The target is DNA-directed RNA polymerase subunit Rpo4 from Thermoprotei.

Target sequence: MAEELDVEILEEKLLSNPEAYKLLKKAVDKIQEREGSVSMLLSKTLHYLSEFSKMEPESSEALRNVLKNMDLKDETIIMIINICPQTLDELRILFELEEKVIDTETAQQILETIKPYCKE

Starting minibinder: MKLTREEEIRELLRGYDIKVHRYSDGSPTATATVSDDPNAHEELKQVYLDIAESLTIALEELQKDQ

This is the structural model for those sequences.
């Protein structure tokens, strides 16, 4: 792809899988209503996001805000949302993205914070 | 795609993300970062690339219909 140095990036946002699903679903619904069908790319991608999402989009938005207040990097927050770690061991793997050591008590608090947002 | 839970976590940590951008010319795009590790799970890479392409189409659609 040609370098895009002549075009300045004004905004950039990491997106979780549930947020991606929400955006794609909205567009797919509009295209379906207007044209009666959607491409194989869009339908397959929507299906994957539906299967892979671990929480409702609204829940993912709420959890993102809560985790921002707990001093986590955006990259870690997105991985938490996409994975919904169920155990401390799973959560600690995601903490490899952090540049600090998070003690067990704090990690447990984060885990308990995550649990209500995840689908079962 | 079928990965075990631990395989999925470890694979995603290799460096997969989705970003949405807005450029100064008004264009919305989505891009994916995927692992360039030769041992990375190839099907997961393609899924993330497909997500980015699909989201770019979605953003353009939503922008036009407003």
């Amino acid at each position: 792809m040609a370098e895009e140095l002549d075009v300045e990036i004004l905004e950039e946002k990491l997106l979780s899988n549930p947020e991606a699903y929400k955006l794609l679903k909205k567009a797919v619904d509009k295209i379906q209503e207007r044209e009666g069908s959607v491409s194989m790319l869009l339908s397959k991608t929507l299906h994957y996001l539906s299967e892979f999402s671990k929480m409702e989009p609204e829940s993912s938005e709420a959890l993102r805000n809560v985790l921002k207040n707990m001093d986590l990097k955006d990259e870690t927050i997105i991985m938490i949302i996409n994975i919904c770690p169920q155990t401390l061991d799973e959560l600690r793997i995601l903490f490899e993205l952090e540049e600090k050591v998070i003690d067990t008590e704090t990690a447990q608090q984060i885990l308990e914070t995550i649990k209500p947002y995840c689908k079962e | 795609m079928k990965l075990t839970r631990e395989e999925e976590i470890r694979e995603l940590l290799r460096g997969y993300d989705i970003k949405v951008h807005r450029y100064s010319d008004g264009s919305p795009t989505a891009t994916a970062t995927v692992s360039d590790d030769p041992n990375a799970h190839e099907e997961l890479k393609q899924v993330y690339l497909d997500i980015a392409e699909s989201l770019t189409i979605a953003l353009e659609e939503l922008q036009k219909d407003q």

All structures and binding outcomes here are computed predictions, not assay results.

The first variant pairs p.His21Asn in the binder's first strand with p.Pro28Phe in its second. His21 rests against target Glu12, while Pro28 has no settled contact. On a quick computational pass, the pair seems to help binding, and both swaps carry forward as the running best. Asn21 only grazes the target and Phe28 gains no partner, so the contacts do not explain the gain.

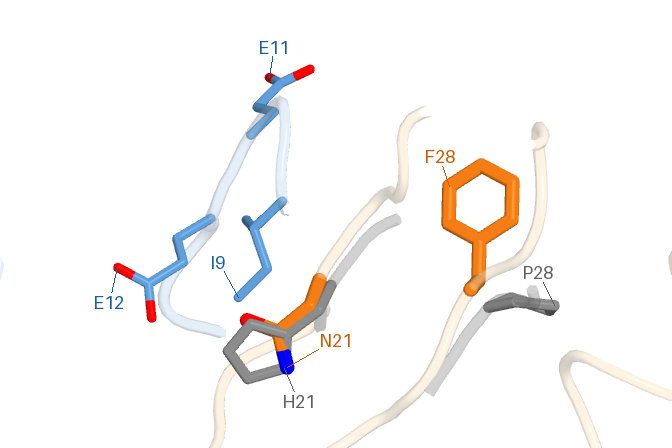
Swaps p.His21Asn and p.Pro28Phe, old side chains gray and new ones orange, with target Ile9, Glu11 and Glu12 in blue. Dashes in these pictures mark polar contacts in a single prediction; a bond that most other predictions lack is treated as absent in the text.

Next, p.Arg22His replaces a first-strand residue salt-bridged to target Glu11, and p.Leu55Phe a second-helix residue touching target Ala20 and Leu24. If the binder takes on both, its engagement is predicted to be impaired. His22 keeps the backbone hydrogen bonds but loses the bridge and packing, while Phe55 adds target Leu23. The lost charge pair or the ring's bulk could be responsible.

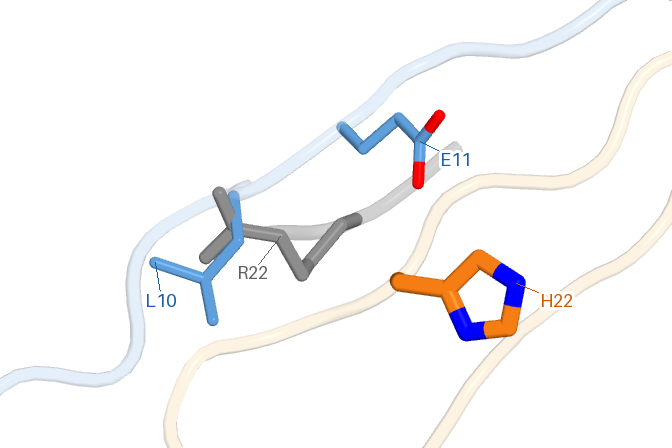
Swap p.Arg22His beside target Leu10 and Glu11.

Swap p.Asn21His reverts the strand position that grazes target Ile9, Glu11 and Glu12, while p.Gln63Arg alters a second-helix residue with no stable contact. In the model, this variant seems to bind about as strongly as the running best. His21 hydrogen-bonds to target Glu12, apparently for little benefit, and Arg63 stays unengaged. Neither is kept.

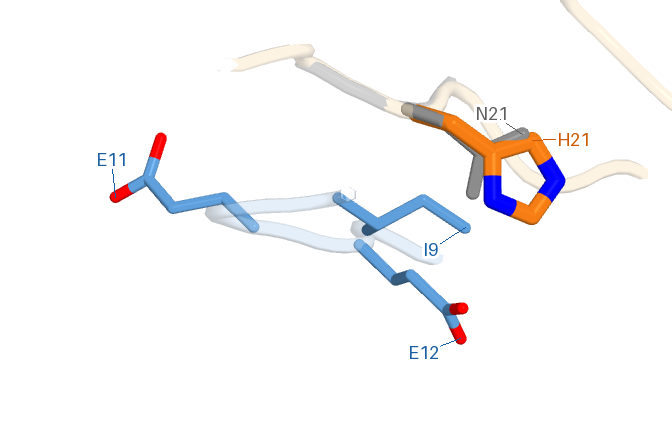
Swap p.Asn21His with target Ile9, Glu11 and Glu12.

In the first helix, p.Leu13Ala trims a side chain nestled among target Met79, Ile93, Leu94 and Leu97; in the first strand, p.Val20Ala trims one against target Leu15. The computed verdict is inconsequential. Ala13 hardly reaches its patch, suggesting that this packing is dispensable. Ala20 still meets target Leu15 and bonds to target Lys13 through the backbone, which needs no particular side chain.

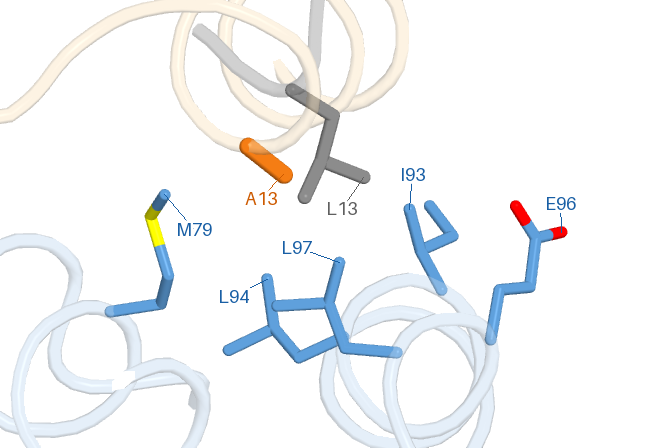
Swap p.Leu13Ala facing target Met79, Ile93, Leu94 and Leu97.

The next variant combines p.Lys19Arg and p.Glu61Leu. The strand's Lys19 forms a salt bridge with target Glu12; the second helix's Glu61 forms one with target Arg34 and lies against Ala27 and Ile31. As modelled, it looks like neither a better nor a worse binder than the running best. Arg19 keeps its bridge and Leu61 its packing, while binder Asp65 picks up target Arg34, perhaps compensating for the missing carboxylate.

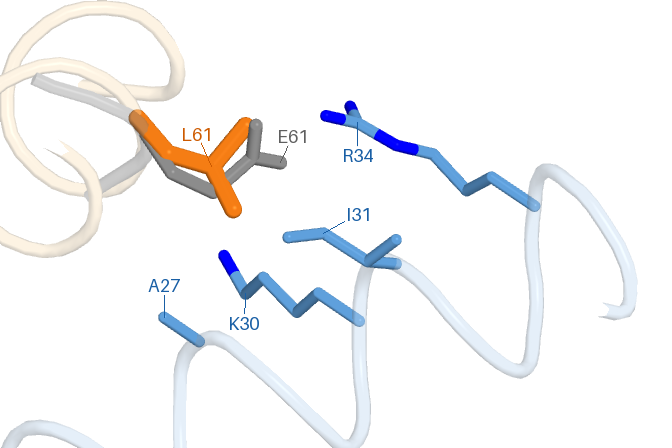
Swap p.Glu61Leu near target Ala27, Lys30, Ile31 and Arg34.

Swap p.Glu6Met changes a first-helix contact with target Ile93, and p.Leu62Gln a second-helix contact with target Lys26, Ala27 and Lys30. Predicted binding afterward is the same. Met6 retains its partner, while polar Gln62 merely brushes target Leu23, so packing at this helix end may matter little.

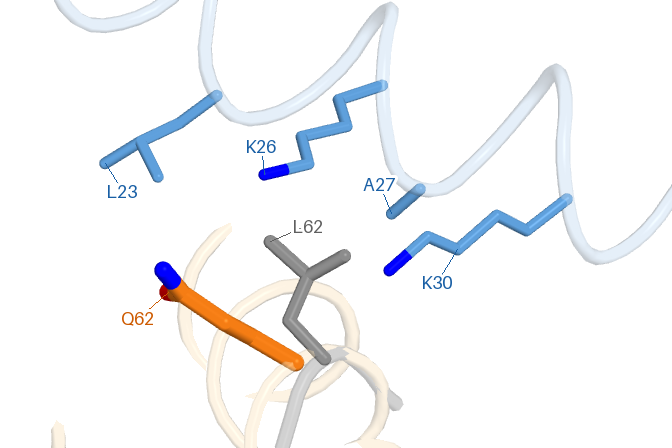
Swap p.Leu62Gln with target Leu23, Lys26, Ala27 and Lys30.

Swap p.Asn21His returns, now with p.Ser35Pro in a loop. Asn21 skims the target's strand, and Ser35 has no lasting contact. A quick pass through the predictions suggests the pair helps binding, and it becomes the running best. His21 leans on target Glu12 again, and binder Glu61 gains a salt bridge, hydrogen bond and packing with target Lys30. Pro35 finds no partner; it may stiffen the loop, though it is not tested alone.

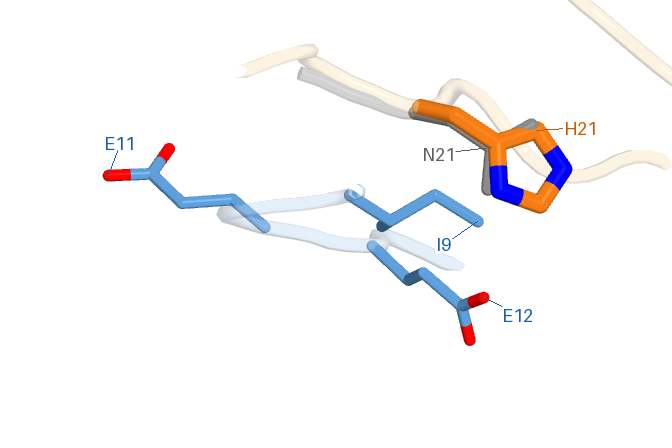
Swap p.Asn21His opposite target Ile9, Glu11 and Glu12.

Both p.Ser54Thr and p.Ile57Val fall in the second helix. Ser54 touches target Leu24 and hydrogen-bonds to target Thr45, while Ile57 meets target Leu42. With these swaps, engagement is expected to be preserved. Thr54 loses the hydrogen bond but adds target Leu41 and Leu42, and Val57 disengages, so gains and losses may cancel.

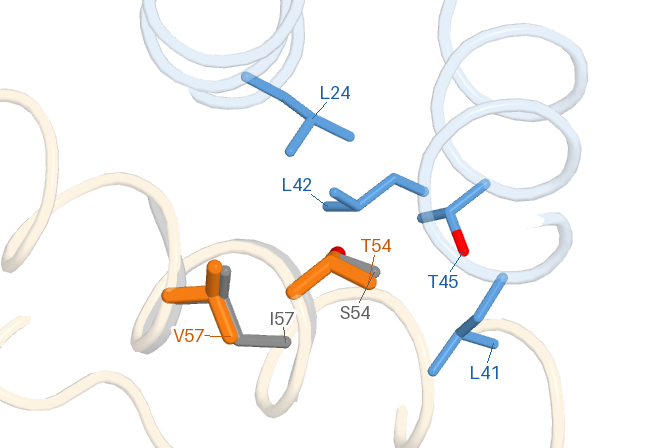
Swaps p.Ser54Thr and p.Ile57Val against target Leu24, Leu41, Leu42 and Thr45.

The first helix next receives p.Arg5Gln and p.Leu12Trp. Arg5 bridges to target Glu90 and hydrogen-bonds to the target backbone at Ile83 and Cys84; Leu12 covers target Met79 and Ile83. This variant seems, by prediction, to bind less strongly than the running best. Gln5 retains only packing with target Glu90, while Trp12 adds target Phe52. Losing arginine's charge and reach is a plausible cause, but the bulky indole cannot be excluded.

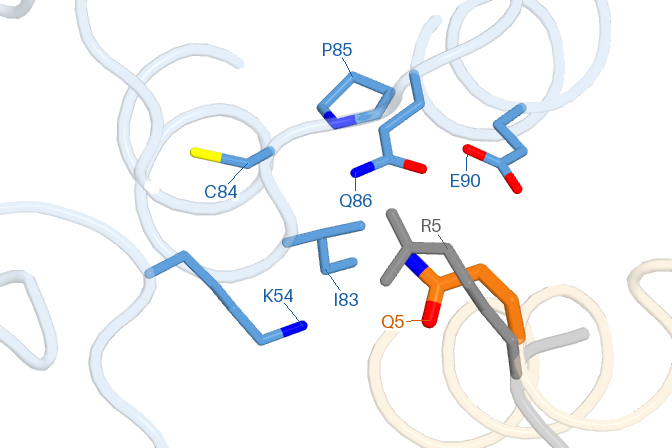
Swap p.Arg5Gln near target Lys54, Ile83, Cys84 and Glu90.

In the same helix, p.Ile9Asn and p.Leu13Val replace residues that together cover target Met79, Ile83, Glu90, Ile93, Leu94 and Leu97. The modelled variant looks like no better or worse a binder than the running best. Val13 makes only glancing contact and binder Arg5 loses its salt bridge. New hydrogen bonds, from Asn9 to target Lys54 and binder Glu8 to target Tyr48, may offset this.

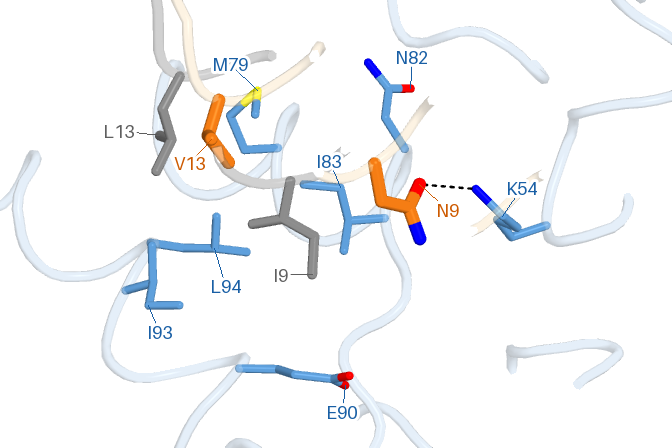
Swaps p.Leu13Val and p.Ile9Asn with target Lys54, Met79, Ile83, Glu90, Ile93 and Leu94.

Swap p.His21Glu alters the strand's contact with target Glu12, and p.Glu53Tyr a second-helix contact with target Leu41. Computed binding after both is the same. Glu21 touches target Ile9 and sits near the like charge of target Glu12, while Tyr53 keeps its partner. Both positions appear permissive.

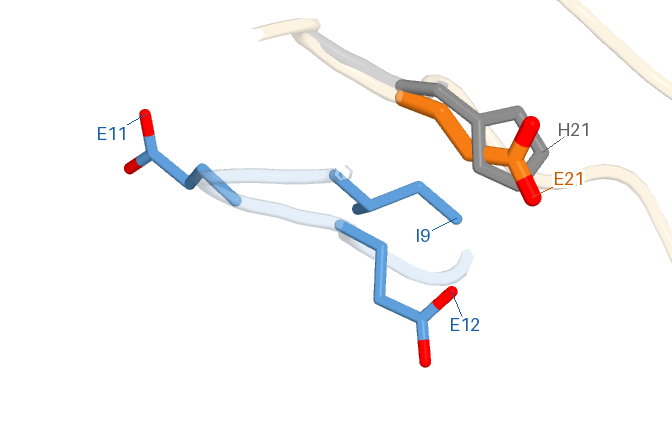
Swap p.His21Glu beside target Ile9, Glu11 and Glu12.

Swaps p.Leu55Val and p.Ile57Val shorten second-helix residues resting on target Ala20 and Leu42, respectively. On a quick pass, the pair seems binding-neutral in the model. Both contacts survive and Val55 adds target Leu15, so smaller aliphatic side chains probably suffice.

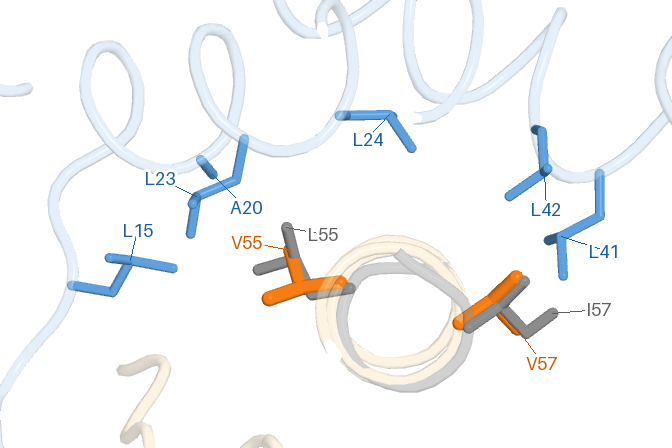
Swaps p.Leu55Val and p.Ile57Val among target Leu15, Ala20, Leu23 and Leu42.

The following variant carries p.Ile18Tyr and p.Ala58Met. The strand's Ile18 holds target Leu15 by backbone and side chain, and the second helix's Ala58 faces target Leu24. Taking on both is predicted to impair engagement. Tyr18 adds hydrogen bonds to target Ser16 and Asn17, and Met58 spreads to target Leu23 and Ala27, while binder Leu62 loses Ala27. Either larger residue may crowd a close fit despite the added contacts.

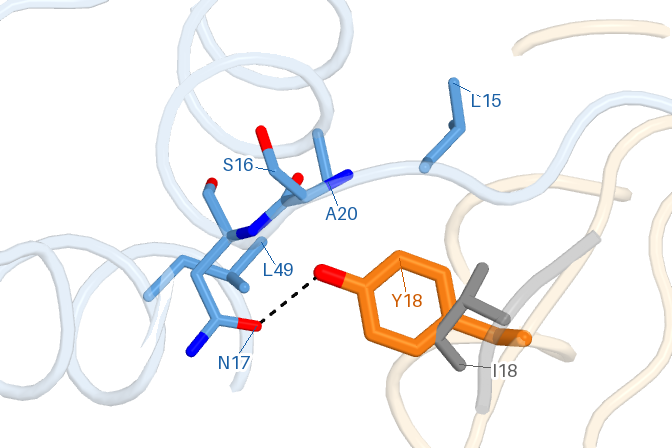
Swap p.Ile18Tyr with target Leu15, Ser16, Asn17 and Ala20.

Swap p.Ala58Leu revisits that contact with target Leu24, alongside p.Arg10Lys in the first helix, where arginine touches target Ile93 and bridges to target Glu96. It seems this variant binds far less strongly than the running best in the model. Lys10 loses both partners, Leu58 extends to target Ala27 and Leu42, and binder Ile9, Leu13 and Leu55 shed packing. Leucine may wedge the helices away from the target, but its effect cannot be separated from the lost bridge.

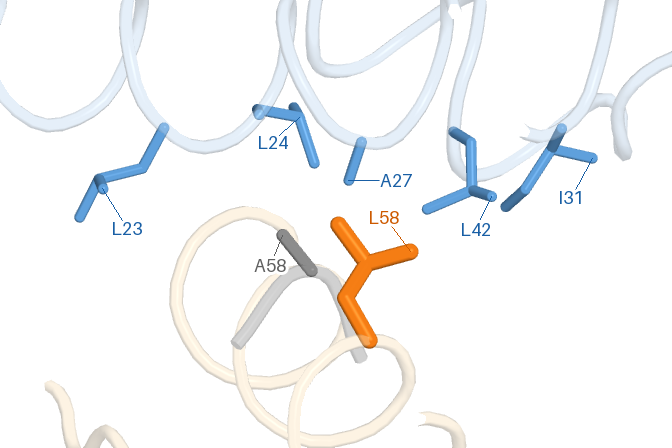
Swap p.Ala58Leu among target Leu23, Leu24, Ala27, Ile31 and Leu42.

Swap p.Tyr23Phe removes a hydroxyl from the first-strand ring lying on target Val7 and Ile9, and p.Ile57Val again shortens the residue against target Leu42. The predicted effect is inconsequential. These contacts persist and Phe23 adds target Glu8, suggesting the hydroxyl is unnecessary.

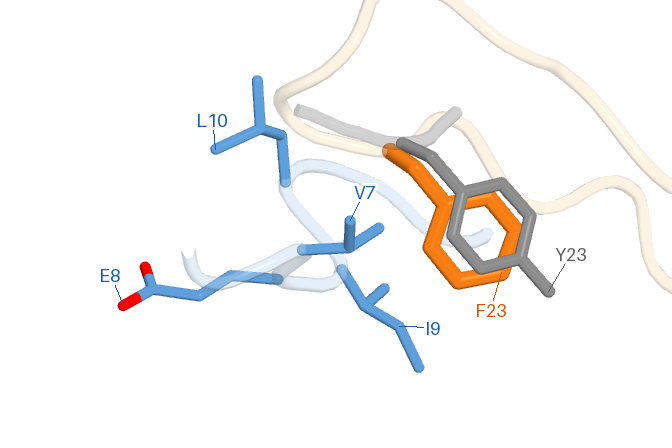
Swap p.Tyr23Phe along target Val7, Glu8, Ile9 and Leu10.

Swap p.Tyr23Asn takes the whole ring off target Val7 and Ile9, while p.Val47Ala trims a second-helix contact with target Tyr48. In prediction, this variant looks neither better nor worse than the running best. Asn23 scarcely reaches the target, and Ala47 meets both target Tyr48 and Phe52. The ring may be dispensable, or its loss may be compensated.

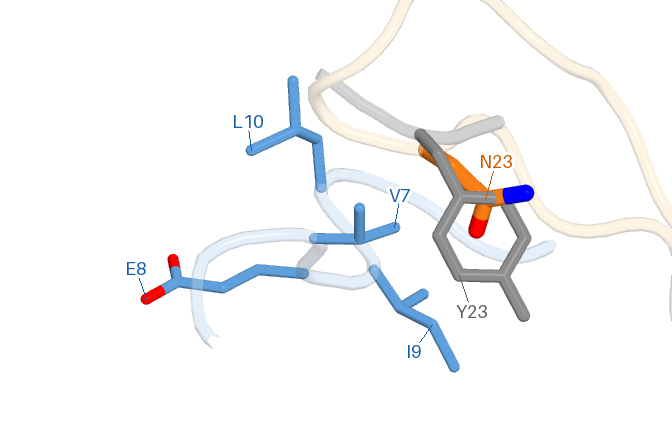
Swap p.Tyr23Asn along target Val7, Glu8, Ile9 and Leu10.

The overall best is the seventh variant: MKLTREEEIRELLRGYDIKVHRYSDGSFTATATVPDDPNAHEELKQVYLDIAESLTIALEELQKDQ

It differs from the start only by p.Pro28Phe and p.Ser35Pro, yet is predicted to bind far better, with a confidently modelled interface. Neither residue steadily touches the target, so the benefit may come through the binder's fold. Proline lacks the backbone NH used in strand pairing, but its rigidity can suit a loop.

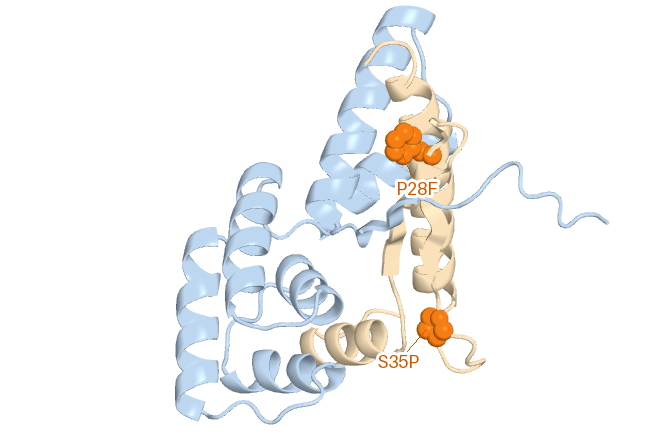
The final complex, with the target pale blue, the binder pale orange, and the side chains from p.Pro28Phe and p.Ser35Pro as orange spheres.

The predictions favor a binder whose residues 18 to 24 pair through the backbone with target Glu8 to Leu15, supported by two helices covering hydrophobic patches around target Ile83 and Ile93, and Leu24 and Leu42. They favor keeping arginine at binder positions 5, 10 and 22, facing target Glu90, Glu96 and Glu11, modest aliphatic residues at 12, 18 and 55, and alanine at 58. Binder positions 13, 21, 23, 57 and 62 appear more forgiving. Away from the interface, phenylalanine at 28 and proline at 35 are favored together. Avoid replacing those arginines or adding bulk at 12, 18, 55 and especially 58, bearing in mind that each caution rests on paired swaps.